The starting design is an 82-residue helical minibinder that lies against the strands and neighbouring loops of its target, 8-oxo-dGTP diphosphatase from Micrococcales.

Target sequence: MPPSPADAEPLRVVAAVIADGSRVLACRRAPGKDAAGRWEFPGGKVEAGETPEEALEREIREELGVPIRVGALLDRTTTVVGTRAIDLACYAAALTGAVPESSTDHDLLRWVESGDLDTLDWADADRPVVRVLGER

Starting design: SRKALEKYLAVAKLAVEEYEKKGKSPVVYAFFLAVTLQAVPDPEIQEIAKELYKLLKEPNAAKKMIKAIKKLIKRLKEILGQ

Here is the predicted structure of the unmutated complex.
């Protein structure tokens, strides 16, 4: 059982499922971090005063160096990771400019067909949205 | 732009073809189209985008998504003069 979250609120995180046609951008967490080598959708924390859309546009610009258009919420699931609850809200997104070639937080970027998503070793918090994307 | 519309038409055609011939889910195609169509200033396109977003929240909506994507194909062809 994880420690009680009574002393801390869940960490609010947003992620962008960036699509191009039938492919989505998956990012592999860099060495030296929790869940290193696992795949995730890029994103980050929502800062005070930001909407989820604003946070995603900022985080993707910071991490991937590209602009995006944020669409509808695809999935929002709270997952316990270690001693902390992660409230992850995943939004549909698309590129509005350049294609990212690198990331400050990831050591590999991969465009993955929707039918191949389950071949990647996803971080636990990302697995719910991966299931939504893989449904027929 | 015209280039963007041509891409959306190509993607929409692929979504329908792969669904009908291979049974491939249109879900990712649908949300890509829904997100990108928000930038298209055509009332019919905007309504189709709204419909696709609604369908993304429904279970077992693949046939309805394909129907909406076929409406999109028709309208894009009209706009592009094809």
């Amino acid at each position: 059982m994880p420690p009680s979250p009574a002393d801390a609120e869940p960490l609010r995180v947003v992620a962008a499922v960036i699509a191009d046609g039938s492919r989505v951008l998956a990012c592999r967490r860099a060495p030296g971090k929790d869940a290193a080598g696992r795949w995730e959708f890029p994103g980050g924390k929502v800062e005070a005063g930001e909407t989820p859309e604003e946070a995603l546009e900022r985080e993707i610009r910071e991490e991937l160096g590209v602009p995006i258009r944020v669409g509808a919420l695809l999935d929002r699931t709270t997952t316990v990771v270690g001693t902390r609850a992660i409230d992850l809200a995943c939004y549909a997104a698309a590129l509005t400019g350049a294609v990212p070639e690198s990331s400050t937080d990831h050591d590999l970027l991969r465009w993955v067909e929707s039918g191949d998503l389950d071949t990647l070793d996803w971080a636990d918090a990302d697995r719910p949205v991966v299931r939504v994307l893989g449904e027929r | 732009s015209r280039k963007a519309l041509e891409k959306y038409l190509a993607v929409a055609k692929l979504a329908v073809e792969e669904y009908e011939k291979k049974g491939k889910s249109p879900v990712v195609y649908a949300f890509f189209l829904a997100v990108t169509l928000q930038a298209v200033p055509d009332p019919e396109i905007q309504e189709i985008a709204k419909e696709l977003y609604k369908l993304l929240k429904e279970p077992n909506a693949a046939k309805k998504m394909i129907k909406a994507i076929k409406k999109l194909i028709k309208r894009l062809k009209e706009i592009l003069g094809q």

The binder's second helix supplies most of the interface through V28, Y29, F31, F32, V35 and Q38, flanked by V11 on helix 1 and Y53 on helix 3. Binder K7 and K24 form salt bridges with target D20 and E113, respectively. All structures here are computed, and every verdict on binding is a prediction from a modelled interface, not a measurement.

Q: The starting design is the first running best. Its V28, on helix 2, rests against target S22 and S114. What does V28->Y do?

A: It is expected to reduce affinity sharply. No reliable bound arrangement emerges, perhaps because the ring needs more room than the site offers.

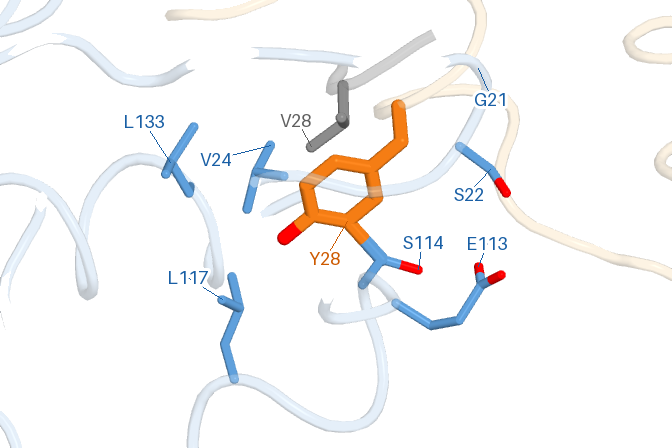
V28->Y near target S22, S114 and L133, with the old side chain gray, the new one orange and target residues blue. Here and below, any dashes link polar atoms that lie close in one sampled model; the description keeps to bonds found in a majority of the models.

Q: Binder V11, on helix 1, touches target loop residue G21. How does V11->G fare?

A: It scores below the running best, and its placement is uncertain. Glycine removes the contacting side chain and may also loosen the helix.

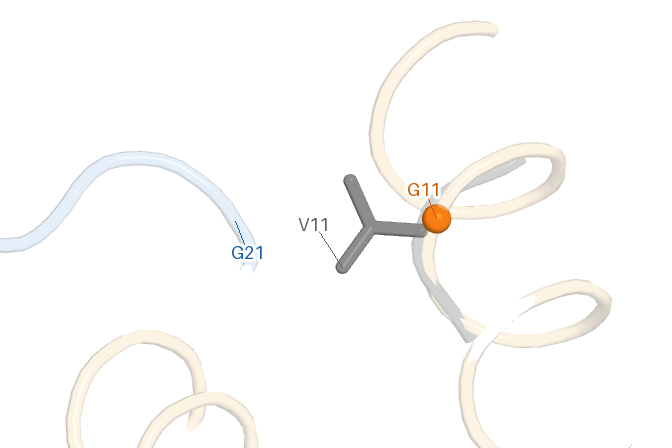
V11->G beside target G21, with the variant laid onto the earlier design's pose.

Q: Binder V35, on helix 2, lies against target strand residues R69, A92, A93 and A94. What follows from V35->H?

A: The modelled interaction gets much weaker, with no dependable binding position. Histidine is probably too large and polar for this alanine-rich patch.

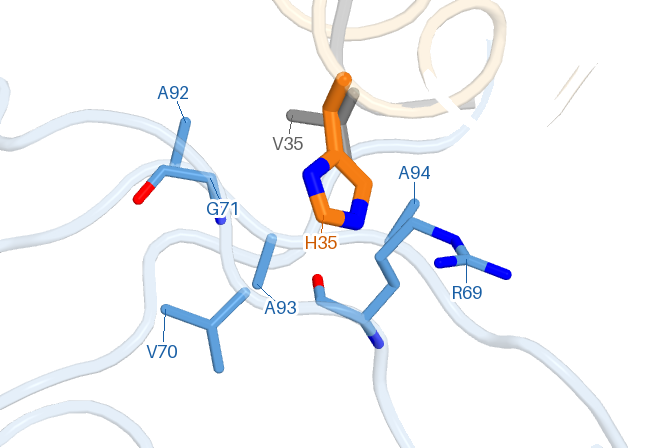
V35->H overlaid on the earlier pose, near target R69, A92, A93 and A94.

Q: Binder Y53, on helix 3, covers target G71 and A72. What happens with Y53->V?

A: The edit is expected to enhance affinity, and this candidate becomes the running best. Valine only grazes target A72, so added contact does not explain the gain. The tyrosine may have crowded the strand.

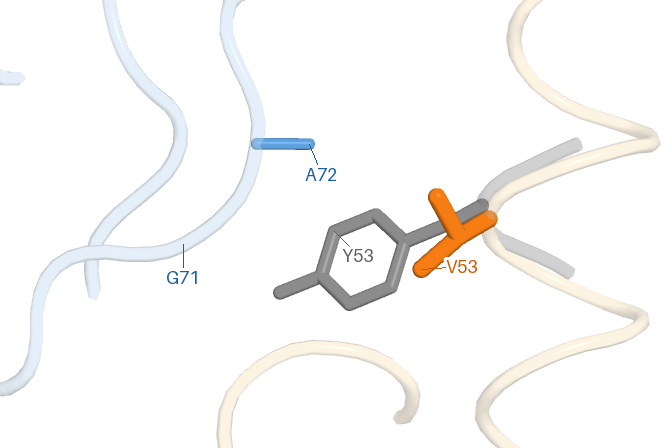
Y53->V beside target G71 and A72.

Q: Binder A62, on helix 4, has no consistent contact with the target. What does A62->N change?

A: Predicted affinity is essentially unchanged, so alanine stays. The asparagine brushes target R136, and the backbone of binder L55 gains a hydrogen bond to that arginine. Such polar contacts may do little more than replace bonds to water.

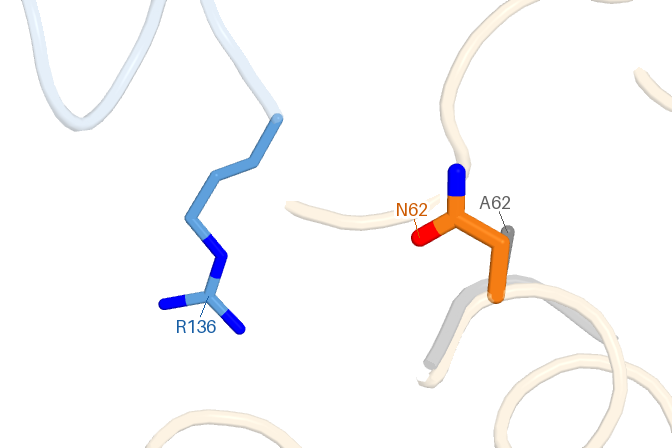
A62->N beside target R136.

Q: Binder F32, on helix 2, spreads over target A19, D20, G21 and A94. Where does F32->A land?

A: It scores far below the running best and cannot be placed with confidence. A methyl group probably leaves bare much of the surface that the ring covers.

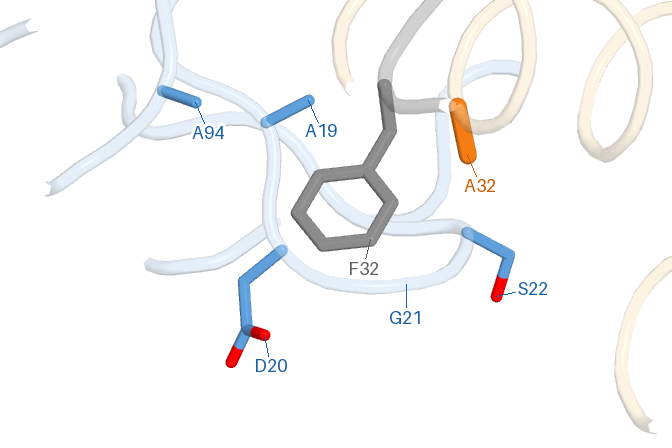
F32->A near target A19, D20, G21 and A94.

Q: What about F32->M, which replaces the same ring over target A19, D20, G21 and A94 with a flexible nonpolar chain?

A: This too is expected to reduce affinity greatly, and no convincing complex results. Nonpolar character alone seems insufficient: a broad, rigid ring may be what suits the exposed backbone around a glycine.

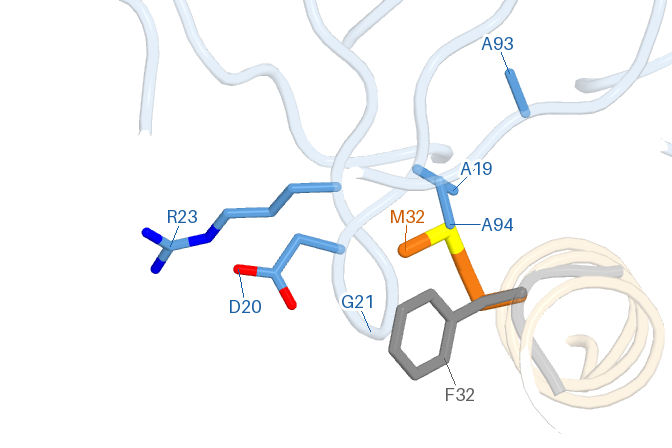
F32->M laid onto the earlier pose, near target A19, D20, G21 and A94.

Q: Binder V28 still meets target S22 and S114. What comes of V28->I, which adds a single carbon?

A: The modelled interaction weakens greatly, leaving the binder's position unresolved. Isoleucine shares valine's branching and nonpolar character, so the likely obstacle is a tight limit on size.

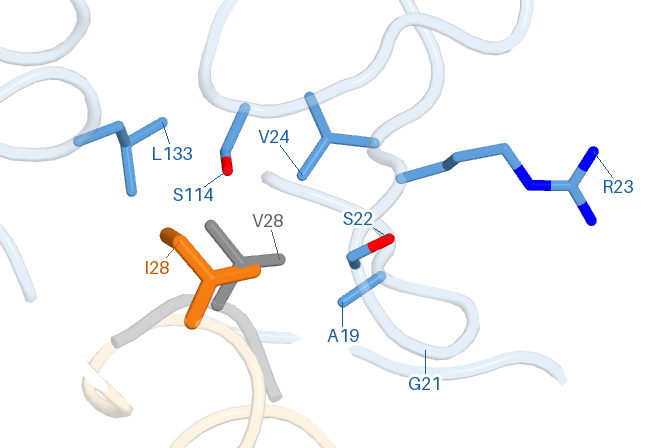
V28->I among target S22, V24, S114 and L133.

Q: Binder Y29, on helix 2, leans on target loop residues G21 and S22. How does Y29->M compare?

A: It scores far above the running best and is carried forward with Y53->V. Methionine keeps the contact with target S22, and binder V28 now reaches target L133, although binder K24 loses a hydrogen bond to target S22. A slimmer, flexible side chain may let the helix settle more snugly.

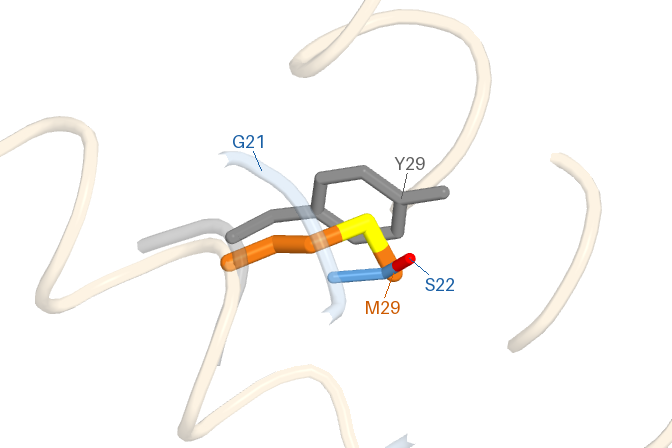
Y29->M beside target G21 and S22.

Q: Binder S25, in the loop before helix 2, lightly touches target L133, G134 and R136. What is the effect of S25->H?

A: It is expected to reduce affinity. Histidine lies against target R136, but binder V27 and V28 both lose target L133, and V28 also loses target V24. The larger residue may lever the start of the helix away.

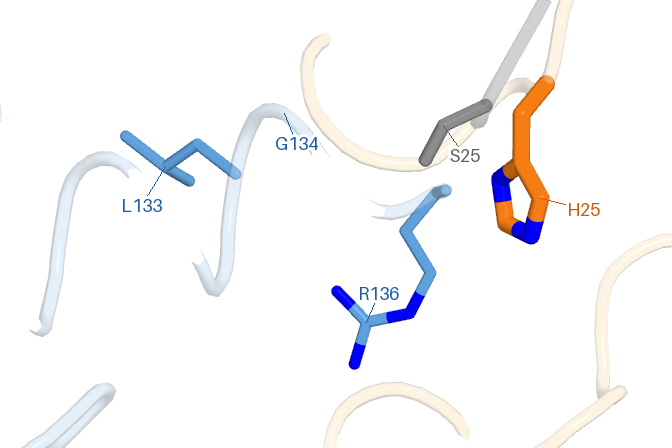
S25->H near target L133, G134 and R136.

Q: In the running best, binder V28 sits among target S22, V24, S114 and L133. How does V28->Q do?

A: The candidate scores far lower and has no trustworthy bound position. Glutamine brings a polar amide into a partly nonpolar site, and like tyrosine and isoleucine it is probably too big.

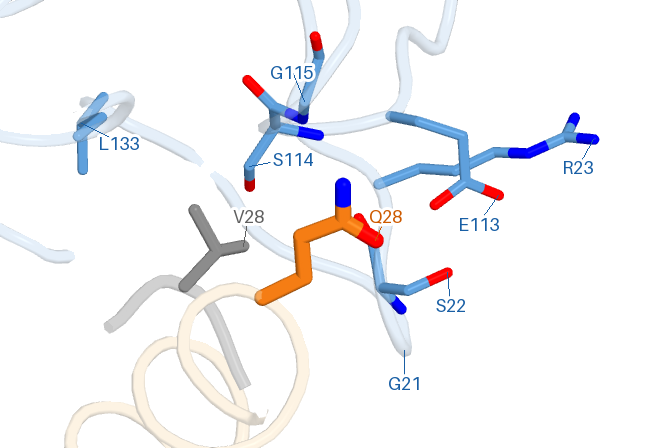
V28->Q near target S22, S114 and L133.

Q: Binder V35 contacts target R69, A92, A93 and A94. What does V35->P bring?

A: A large loss of affinity is expected, and the binding geometry is uncertain. Proline lacks the backbone hydrogen needed for helical hydrogen bonding, so it may distort the main binding helix.

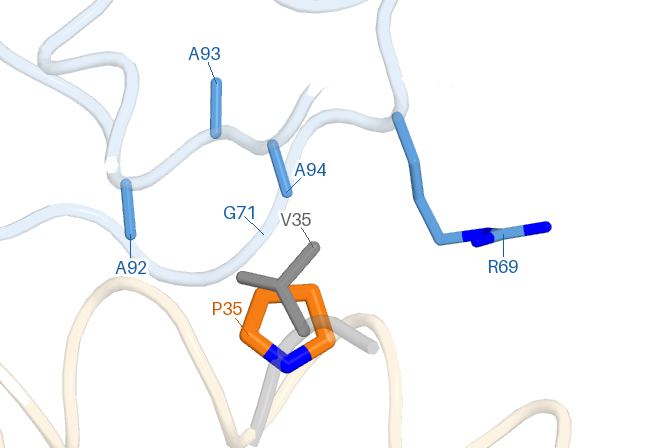
V35->P overlaid on the earlier pose, near target R69, A92, A93 and A94.

Q: Binder F31, on helix 2, reaches target V17, A19, L74, A92 and L133. What happens with F31->I?

A: The modelled interaction gets much stronger, and the edit joins the running best. Isoleucine retains target A19, L74 and A92. The backbone of binder G23 now hydrogen-bonds to target R136, while binder S25 bonds to the backbone of target L133 and rests against G134. Binder V27 and L56 give up their contacts with target R136. Removing the ring may let the binder's loop seat better against the end of the target chain.

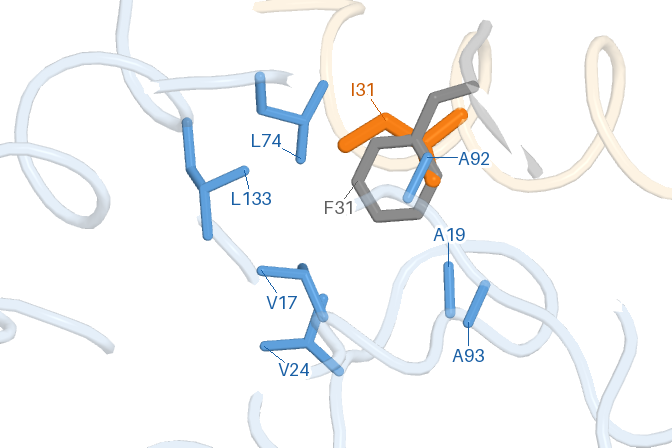
F31->I among target V17, A19, L74, A92 and L133.

Q: Binder K57, on helix 3, just grazes target A72 and L73. How does K57->Y fare?

A: It scores far below the running best. Tyrosine hydrogen-bonds to the backbone of target L73, and binder S25, V27 and L56 gain contacts with target R136. However, binder G23 loses its bond to that arginine, and binder S25 loses target L133 and G134. The shifted loop probably costs more than the new contacts return.

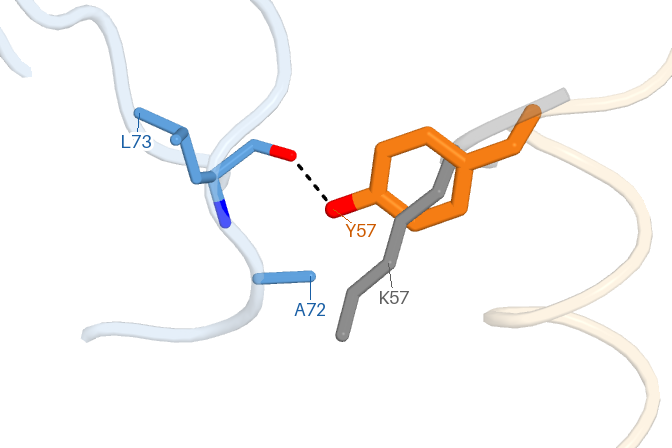
K57->Y beside target A72 and L73.

Q: Binder I31 nestles against target A19, L74 and A92. What does I31->A do?

A: Predicted affinity holds about level, and isoleucine is kept. Alanine only skims target A92, while binder L56 gains target A72 and binder V28 loses target R23. This suggests that the earlier gain owes more to removing phenylalanine's bulk than to isoleucine's own packing.

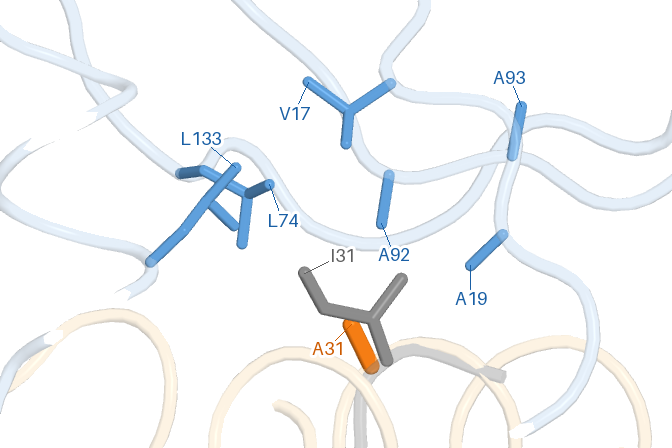
I31->A near target A19, L74 and A92.

Q: Binder K7, on helix 1, forms a salt bridge with target D20. What results from K7->H?

A: The edit is expected to reduce affinity substantially. Histidine, shorter and mostly uncharged, makes no lasting target contact. Binder G23 again loses target R136, and binder S25 loses target L133 and G134, though binder V27, L56 and N60 gain contacts at the target's tail. Both the lost charge pair and the rearrangement may contribute.

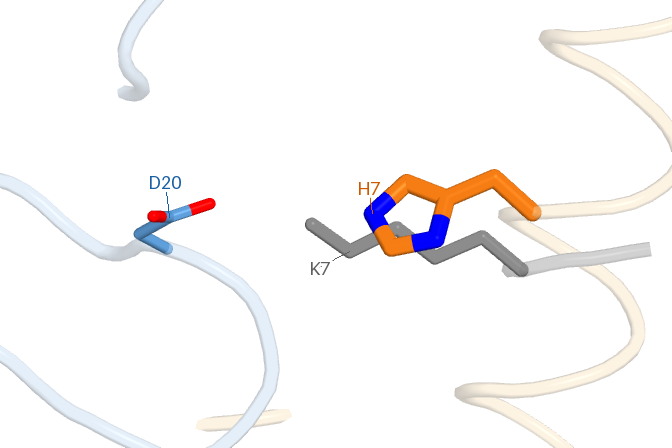
K7->H beside target D20.

Q: Binder S25 now hydrogen-bonds to the backbone of target L133 and E135 and touches G134. How does S25->H do in this setting?

A: The modelled interaction gets much weaker. Histidine rests on target R136 and bonds to its backbone, but serine's bonds disappear. Binder G23, V27 and V28 also lose target R136, E135 and L133, respectively. The penalty is larger than before, plausibly because serine now has more to lose.

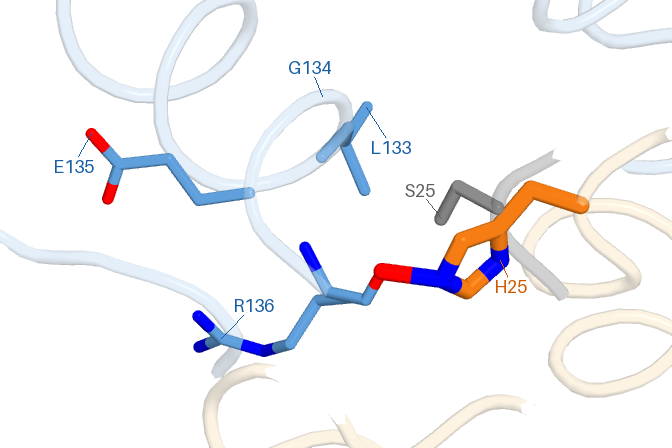
S25->H near target L133, G134, E135 and R136.

The overall best design carries Y53->V, Y29->M and F31->I. It scores far above the start, and its interface is predicted with confidence.

Final design: SRKALEKYLAVAKLAVEEYEKKGKSPVVMAIFLAVTLQAVPDPEIQEIAKELVKLLKEPNAAKKMIKAIKKLIKRLKEILGQ

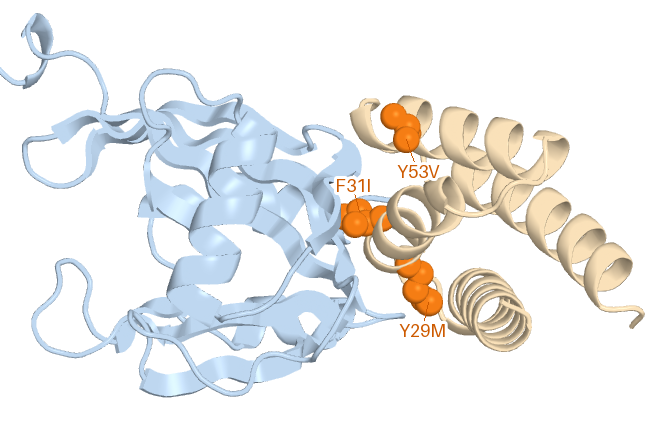
The whole final complex, with the target pale blue, the binder pale orange and side chains that differ from the start as orange spheres.

Against this target, the predictions favor a closely fitted nonpolar face on binder helix 2. Its core is a compact valine at 28 among target S22, V24, S114 and L133, a phenylalanine ring at 32 over target A19 to G21, and a valine at 35 against target R69 and A92 to A94. Around that core, they favor nonaromatic side chains: methionine at 29, isoleucine or alanine at 31, and valine at 53.

At the edges, the predictions favor binder K7 for its charge pair with target D20, binder V11 against target G21, and a small serine at binder position 25 that can hydrogen-bond to the target's backbone. They disfavor enlarging binder V28, trading the ring at 32 for alanine or methionine, placing histidine at 7, 25 or 35, putting glycine at 11 or proline at 35, and adding tyrosine at 57. A new contact appears to be worth little if it unseats the contacts around it.